The starting design is a 115-residue nanobody against an RNA polymerase alpha subunit C-terminal domain-containing protein from Paenibacillus.

Target sequence: MNQNVSLKFLFPVPKVFYSFPIHFLRIASSNTSNKGISRILNSLLENEYMTIDDVVNSTMKELTQNRNFGKKGLLILLNLLETISHKPELILETKTLEQGLRDEIELIIQEPLIKEQLLELGINI

Starting nanobody: QVQLQESGGGLVQAGGSLRLSCAASGSITSLNITTWYRQAPGKQREWVATMFTSGYVWYASSVEGRFTLSRDNAKNTVYLQMNSLKPEDTAVYYCNLVQGGTKYWGQGTQVTVSS

A model of the two together, with the target as the first chain:
Amino acid sequence: MNQNVSLKFLFPVPKVFYSFPIHFLRIASSNTSNKGISRILNSLLENEYMTIDDVVNSTMKELTQNRNFGKKGLLILLNLLETISHKPELILETKTLEQGLRDEIELIIQEPLIKEQLLELGINI
Amino acid sequence: QVQLQESGGGLVQAGGSLRLSCAASGSITSLNITTWYRQAPGKQREWVATMFTSGYVWYASSVEGRFTLSRDNAKNTVYLQMNSLKPEDTAVYYCNLVQGGTKYWGQGTQVTVSS
């Protein structure tokens, strides 16, 4: 596909997740302890992609131009984005995340607008 | 509008310590992320550490164990405590704040570590 198109037009990630730290995407992995996924997500943070919003407003071309982030990392990222686009209810599985990240997500989801958006997706927290 | 002011840089001997401050003024939201970056002359900007809203912190491996982020919410200020400084830590240190999808940058503060 066109590598100059913003990922938000290719992956319908619910906007409610845009403010979440990039490491929230670990929840979309079939193996949450996968060090390869942790490495890829840490590489995104090192390249100034701190939230899901930063990633979905980027292009495939821009992402692969970053240090320590190539085609392999891109394919992993795209699979994670695809998964949370199809399974937004994964937000209910935060207990699988590291405690610090879980605390951050739990603070975000207490915002009234975030709760309302989750309810619109059929997710009751 | 948000404005960031870094302070606390200076000249220090190797093995010494400095504490940098990033004071934020303006309309600060309850959900925000503060990051320190540094840039040495002729090098690309390097991520140092990020503090998320809850106080959860991630550190670059090059500074882990030596640098500590902390926050004073009453003052809207994030601190970077830098211990066991090395000449390789010499750089301009920049504070970055992200809130509401907008990124704000300070002007930077110089840290020079002499051997």

Numbering runs sequentially along each chain, not by an antibody scheme. The nanobody's CDR2 lies against target P21, H23 and the stretch from E98 to L107, while CDR1 reaches target E111. Framework residues and CDR3 meet a neighbouring patch including target L45, E48, M50 and D54. All structures and binding effects here are computed estimates, still untested by experiment.

## Mutant 1: T29S+T53G

In the binder, T29 has no stable target contact, while T53 rests on target L107 and hydrogen-bonds to E104 through both backbone and side chain. The mutant is expected to be a stronger binder and becomes the current lead.

S29 stays clear of the target, and G53 keeps only the backbone bond. Binder T50 picks up target M50, while CDR3 loses contacts. Glycine may let the loop settle better, but neither replacement is tested alone.

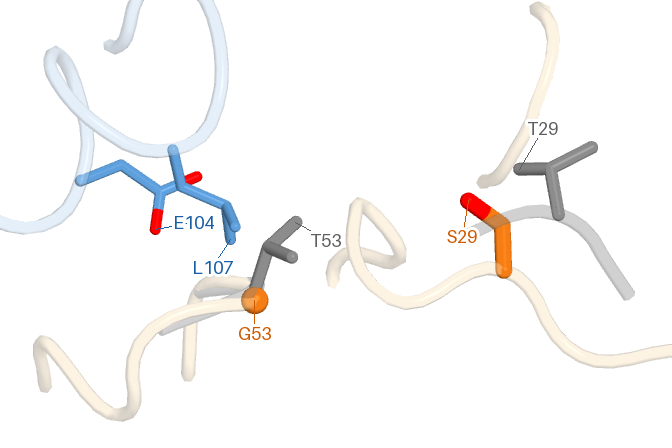
T53G and T29S with target E104 and L107, showing old side chains in gray, new ones in orange and target residues in blue. Throughout, dashed lines are the polar contacts of just the one model drawn; the text goes by what most predictions agree on, which may be fewer bonds.

## Mutant 2: S30V+S54T

Binder S30 grazes target L107, and S54 holds E104 through backbone and side-chain hydrogen bonds. This pair is expected to give a much weaker binder.

No reliable pose emerges. Both replacements add a branch near the backbone, which could crowd the loops, but the cause is unresolved.

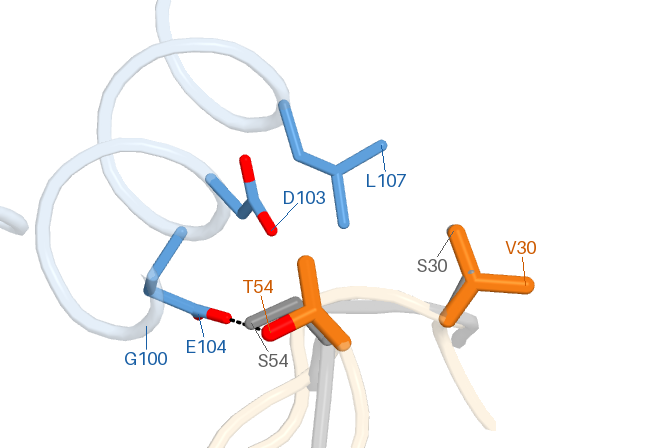
S54T and S30V with target G100, D103, E104 and L107.

## Mutant 3: T35S

Binder T35 only brushes target M50. With serine there, the nanobody is expected to be a much weaker binder.

S35 brushes M50 too. Binder Y37 and K103 gain contacts, while T50, Y56 and W58 each lose one. The local contact explains little; perhaps the threonine methyl supports neighbouring side chains.

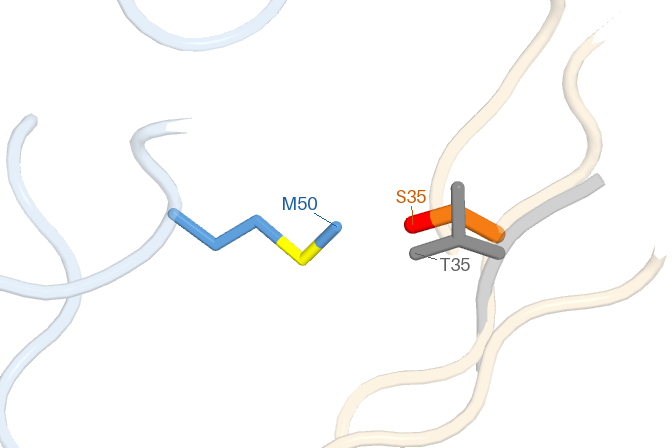
T35S beside target M50.

## Mutant 4: L31W+T50A+G53L

Binder L31 lies against target L107, I108 and E111, T50 meets target M50, and G53 bonds to E104 through its backbone. A much weaker binder is expected.

The complex has no dependable model. Added bulk at 31 or 53 could be responsible, as could the trimmed side chain at 50.

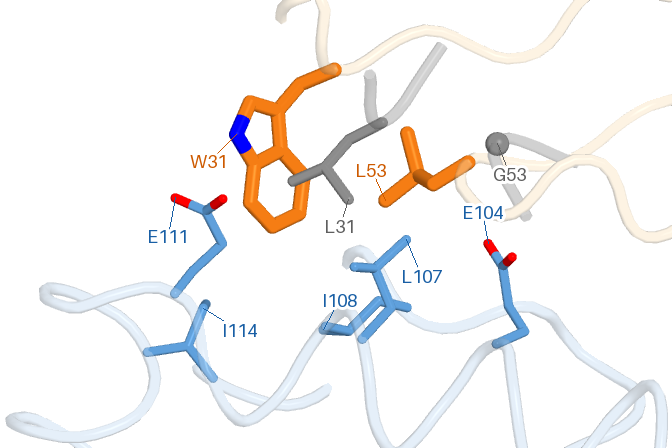
L31W and G53L with target E104, L107, I108, E111 and I114.

## Mutant 5: T50W

Here binder T50, which leans on target M50, is replaced alone. The result is expected to be a much weaker binder than the current lead.

W50 touches both L45 and M50, and binder Y37 gains a hydrogen bond to target E48. These additions do not explain the decline, though the indole may be too large to sit comfortably.

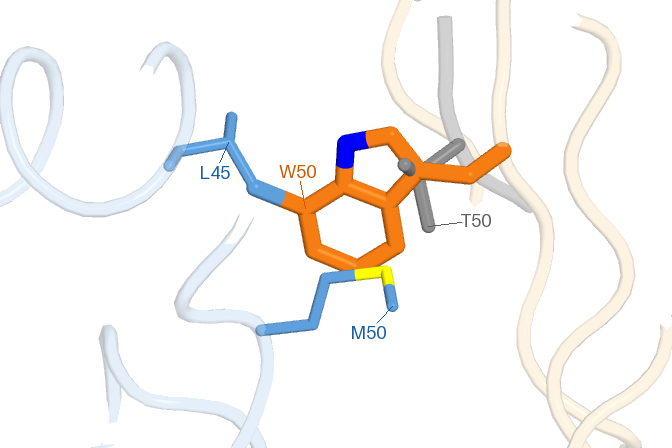
T50W with target L45 and M50.

## Mutant 6: T35V+S54D+Y56S

Binder T35 skims target M50, and S54 bonds to E104. Y56 hydrogen-bonds to target E98 and spreads over E98, G100, L101 and E104. The combination is expected to be a much weaker binder.

Its placement is uncertain. Aspartate would bring negative charge to an acidic surface, and serine cannot cover what the tyrosine ring does.

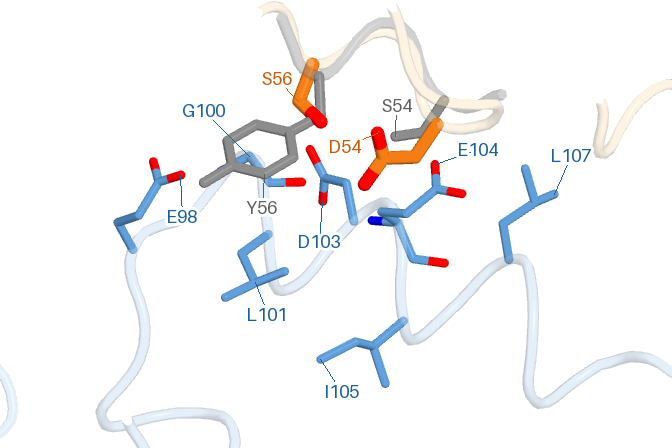
S54D and Y56S laid onto the earlier design's pose, with target E98, G100, L101, D103 and E104.

## Mutant 7: S54D+Y56S

Binder T35 now stays, and only S54 and Y56, both in contact with target E104, change. Again, a much weaker binder is expected.

There is still no convincing pose. The CDR2 pair is therefore enough to cause the loss without T35V, although charge repulsion and the missing ring cannot be separated.

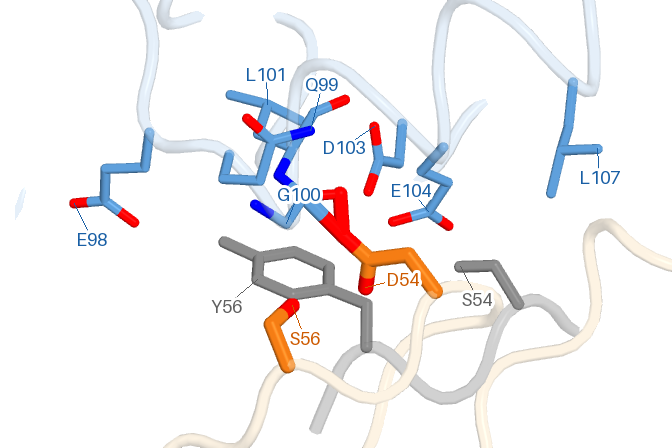
S54D and Y56S with target E98, G100, L101, D103 and E104.

## Mutant 8: T50S+F52Y+G53V

Binder T50 contacts target M50, F52 sits on P21 and E104, and G53 makes its backbone bond to E104. This mutant is expected to be a much weaker binder.

Y52 adds a hydrogen bond to target H23, and V53 reaches L107, but S50 gives up M50. Binder Y56 loses packing against E98 and L101, and W58 leaves L45. The new contacts may come at the cost of CDR2's overall fit.

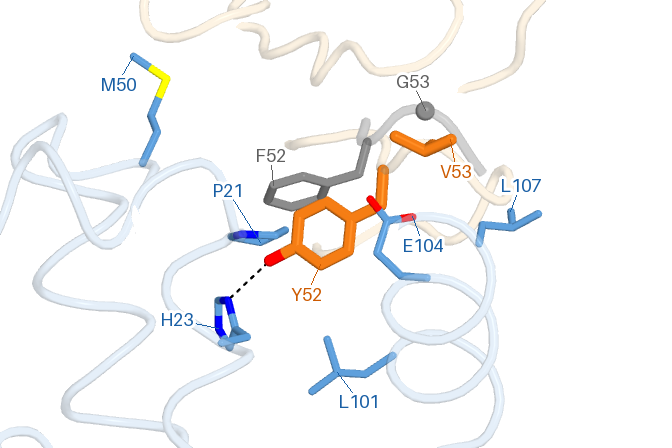
F52Y and G53V with target P21, H23, E104 and L107.

## Mutant 9: L31I

Binder L31 nestles against target L107, I108 and E111. Its isomer is expected to make a stronger binder, and L31I joins the current lead.

I31 keeps I108 and E111 but drops L107. Contacts alone do not account for the gain; isoleucine's earlier branch point may fit the helix surface better or steady CDR1.

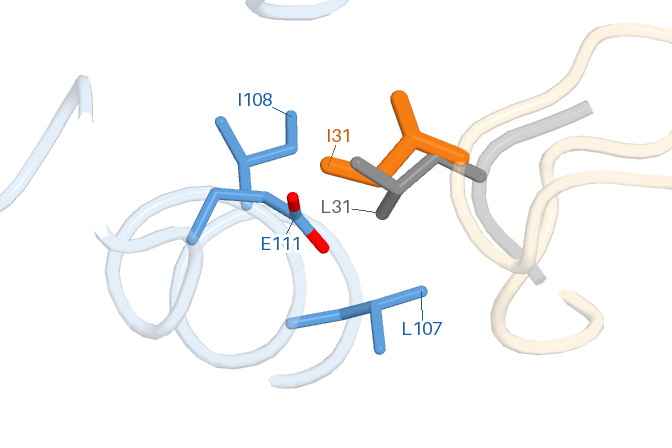
L31I with target L107, I108 and E111.

## Mutant 10: I31V+F52H

In the current lead, I31 touches target I108 and E111, and F52 touches P21, M50 and E104. Together these replacements are expected to give a much weaker binder.

V31 keeps both partners, but H52 loses M50, as does binder T50. Binder Y37 and N96 pick it up instead. A smaller, more polar ring may suit this greasy spot poorly, though the shorter valine could also contribute.

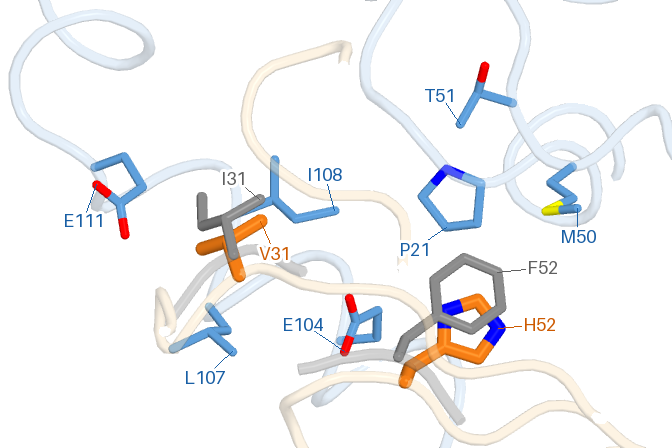
F52H and I31V with target P21, M50, E104, I108 and E111.

## Mutant 11: I31K+F52W

The same binder positions change, I31 from its seat on target I108 and E111, and F52 from P21, M50 and E104. The mutant is expected to be a weaker binder.

K31 forms a salt bridge with E111 but leaves I108. W52 gains H23 and L45 while losing M50. An exposed salt bridge may be poor payment for lost hydrophobic packing.

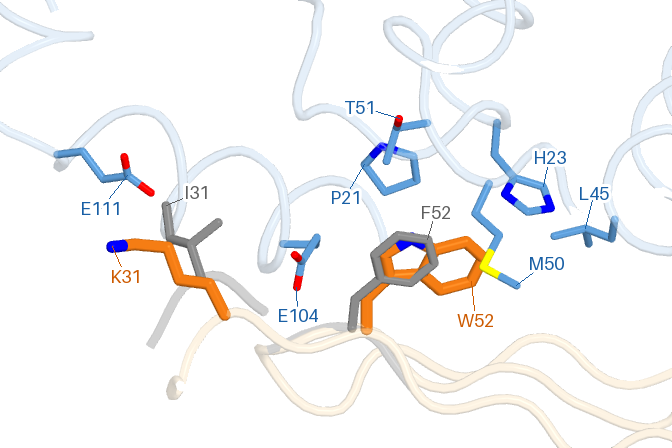
F52W and I31K with target P21, H23, L45, M50, E104 and E111.

## Mutant 12: F52I+S54D+Y56E

Binder F52 covers target P21, M50 and E104, S54 bonds to E104, and Y56 stretches from P21 and H23 to its bonding partner E98. A much weaker binder is expected from this set.

The nanobody shifts. I52 touches only H23, D54 has no lasting contact, and E56 sits close to the like-charged E98. Repulsion and the removal of two aromatic rings probably both matter.

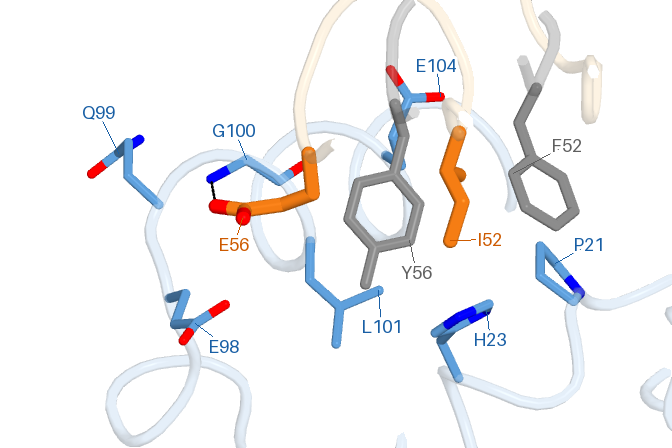
Y56E and F52I with target P21, H23, E98, G100 and E104.

## Mutant 13: I33V+S54Q+W58Q

Binder I33 rests on target M50, and S54 touches D103 and bonds repeatedly to E104. W58 lies on H23 and L45, with a hydrogen bond to H23. The mutant is expected to be a stronger binder, so all three replacements enter the current lead.

V33 retains M50. Q54 keeps a backbone bond to E104 and reaches L107, while Q58 keeps its packing without the hydrogen bond. Binder G53 loses its E104 bond, but S30 bonds to target E111, I31 reaches I114 and Y37 meets M50. Better seating of CDR1 may explain the gain, which cannot be assigned to one replacement.

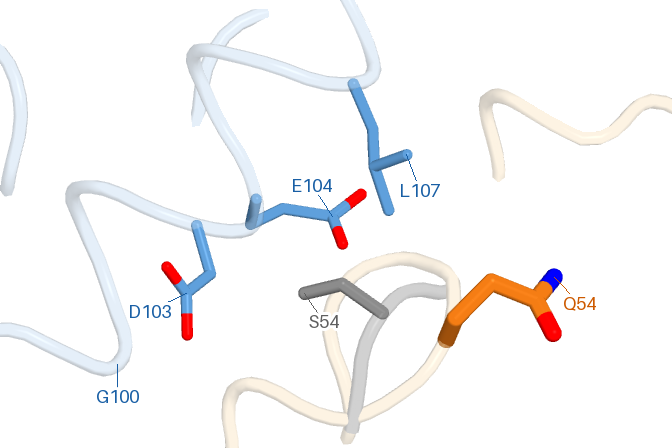
S54Q with target G100, D103, E104 and L107.

## Mutant 14: F52W+Y56W

Binder F52 now touches target P21, H23 and M50, while Y56 covers H23, G100, L101 and E104 and bonds to E98. With two tryptophans, the nanobody is expected to be a much weaker binder.

Both rings make broad contact, and the E98 bond survives. However, CDR1 loses its bond to E111 and its packing on I114 and M50, suggesting that the extra bulk unseats it.

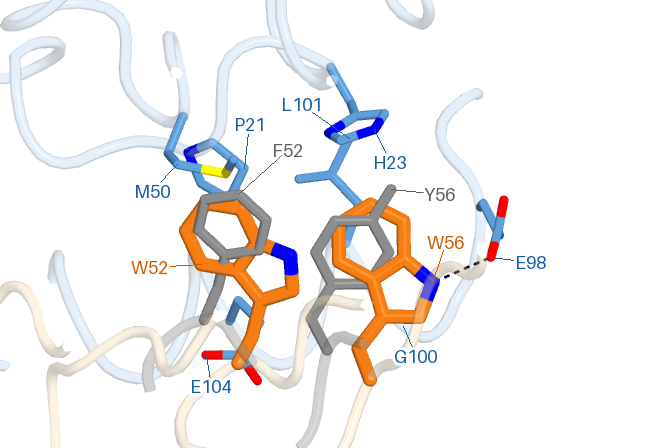
Y56W and F52W with target P21, H23, M50, E98, L101 and E104.

## Mutant 15: T50Y

Binder T50 still contacts just target M50. Tyrosine here is expected to produce a much weaker binder.

Y50 reaches P21, H23, L45 and M50 and bonds to H23, but the pose moves. Binder I31 leaves target E111, and V33 and Y37 lose M50. Together with T50W, this suggests the site has too little room for a large ring.

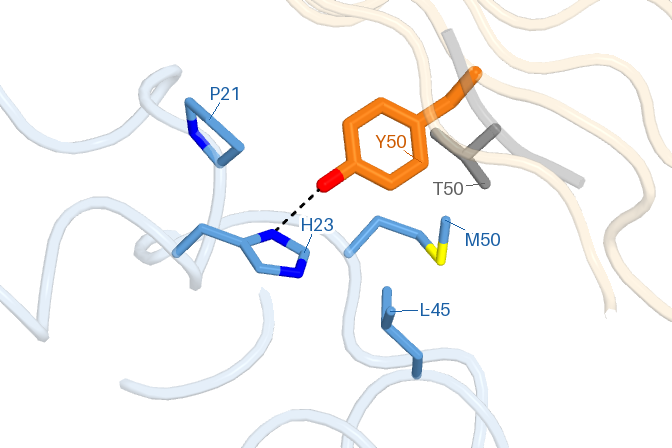
T50Y with target P21, H23, L45 and M50.

## Mutant 16: S30P+G53L+G55T

Binder S30 hydrogen-bonds to target E111, while G53 and G55 lightly touch E104. The expectation is a much weaker binder.

P30 touches E111 without the bond, L53 reaches S19, F20, E104 and I108, and T55 bonds to E104. Meanwhile binder I31 loses E111, and V33 and Y37 lose M50. Proline and the loss of two glycines may constrain the loops unfavorably.

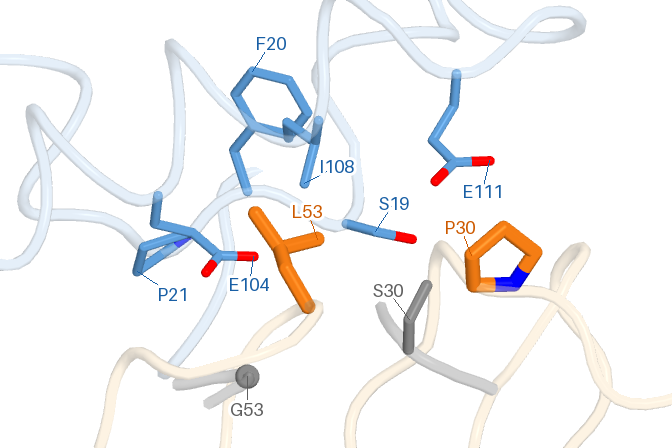
G53L and S30P with target S19, F20, E104, I108 and E111.

## Mutant 17: Q54R+Y56F

Binder Q54 rests on target L107 with a backbone bond to E104, and Y56 bonds to E98 from its place over G100 and L101. This mutant is expected to be a much weaker binder.

R54 lies against D103, E104 and L107 without forming a salt bridge. F56 still packs but lacks the hydroxyl for E98, and CDR1 loses its E111 bond and I114 contact. Either the missing hydroxyl or the bulkier arginine could be the cause.

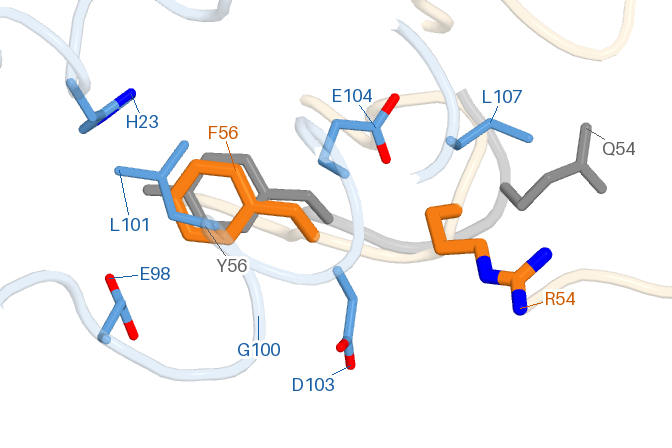
Y56F and Q54R with target H23, E98, G100, L101, D103, E104 and L107.

## The resulting design

The best design is mutant 13, carrying T29S+L31I+I33V+T53G+S54Q+W58Q. It has a confidently modelled interface and is expected to be a much stronger binder than the start.

Final nanobody: QVQLQESGGGLVQAGGSLRLSCAASGSISSINVTTWYRQAPGKQREWVATMFGQGYVQYASSVEGRFTLSRDNAKNTVYLQMNSLKPEDTAVYYCNLVQGGTKYWGQGTQVTVSS

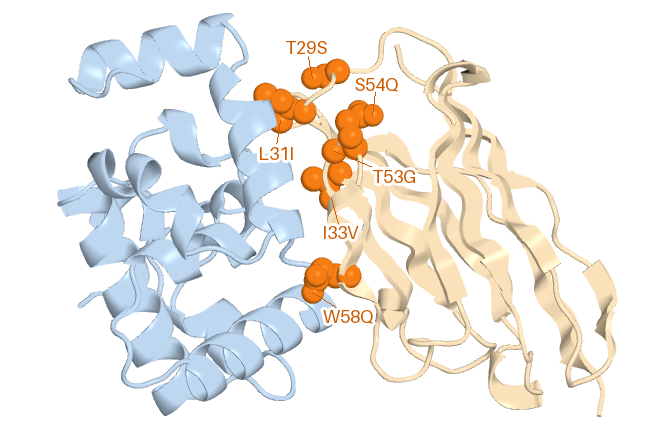
The whole final complex, with the target pale blue, the binder pale orange and side chains that differ from the start as orange spheres.

The predictions favor modest nonpolar surfaces around target M50, supplied by binder V33, Y37, W47, T50 and F52, with threonine retained at 35. They favor isoleucine at binder 31 against target I108 and I114, with S30 alongside bonding to E111. In CDR2, the preferred combination has phenylalanine at 52, glycines at 53 and 55, neutral glutamines at 54 and 58, and tyrosine at 56, whose ring covers G100 and L101 while its hydroxyl reaches E98. Most of these CDR2 preferences rest on combined replacements. Binder R45 and K103 provide salt bridges to target E48 and D54, though neither is varied.

The predictions disfavor large rings at binder 50 and, less certainly, acidic side chains facing target E98 and E104 or added bulk at 52 and 53. Above all, they favor keeping CDR1 and CDR2 seated together over adding contacts at any single position.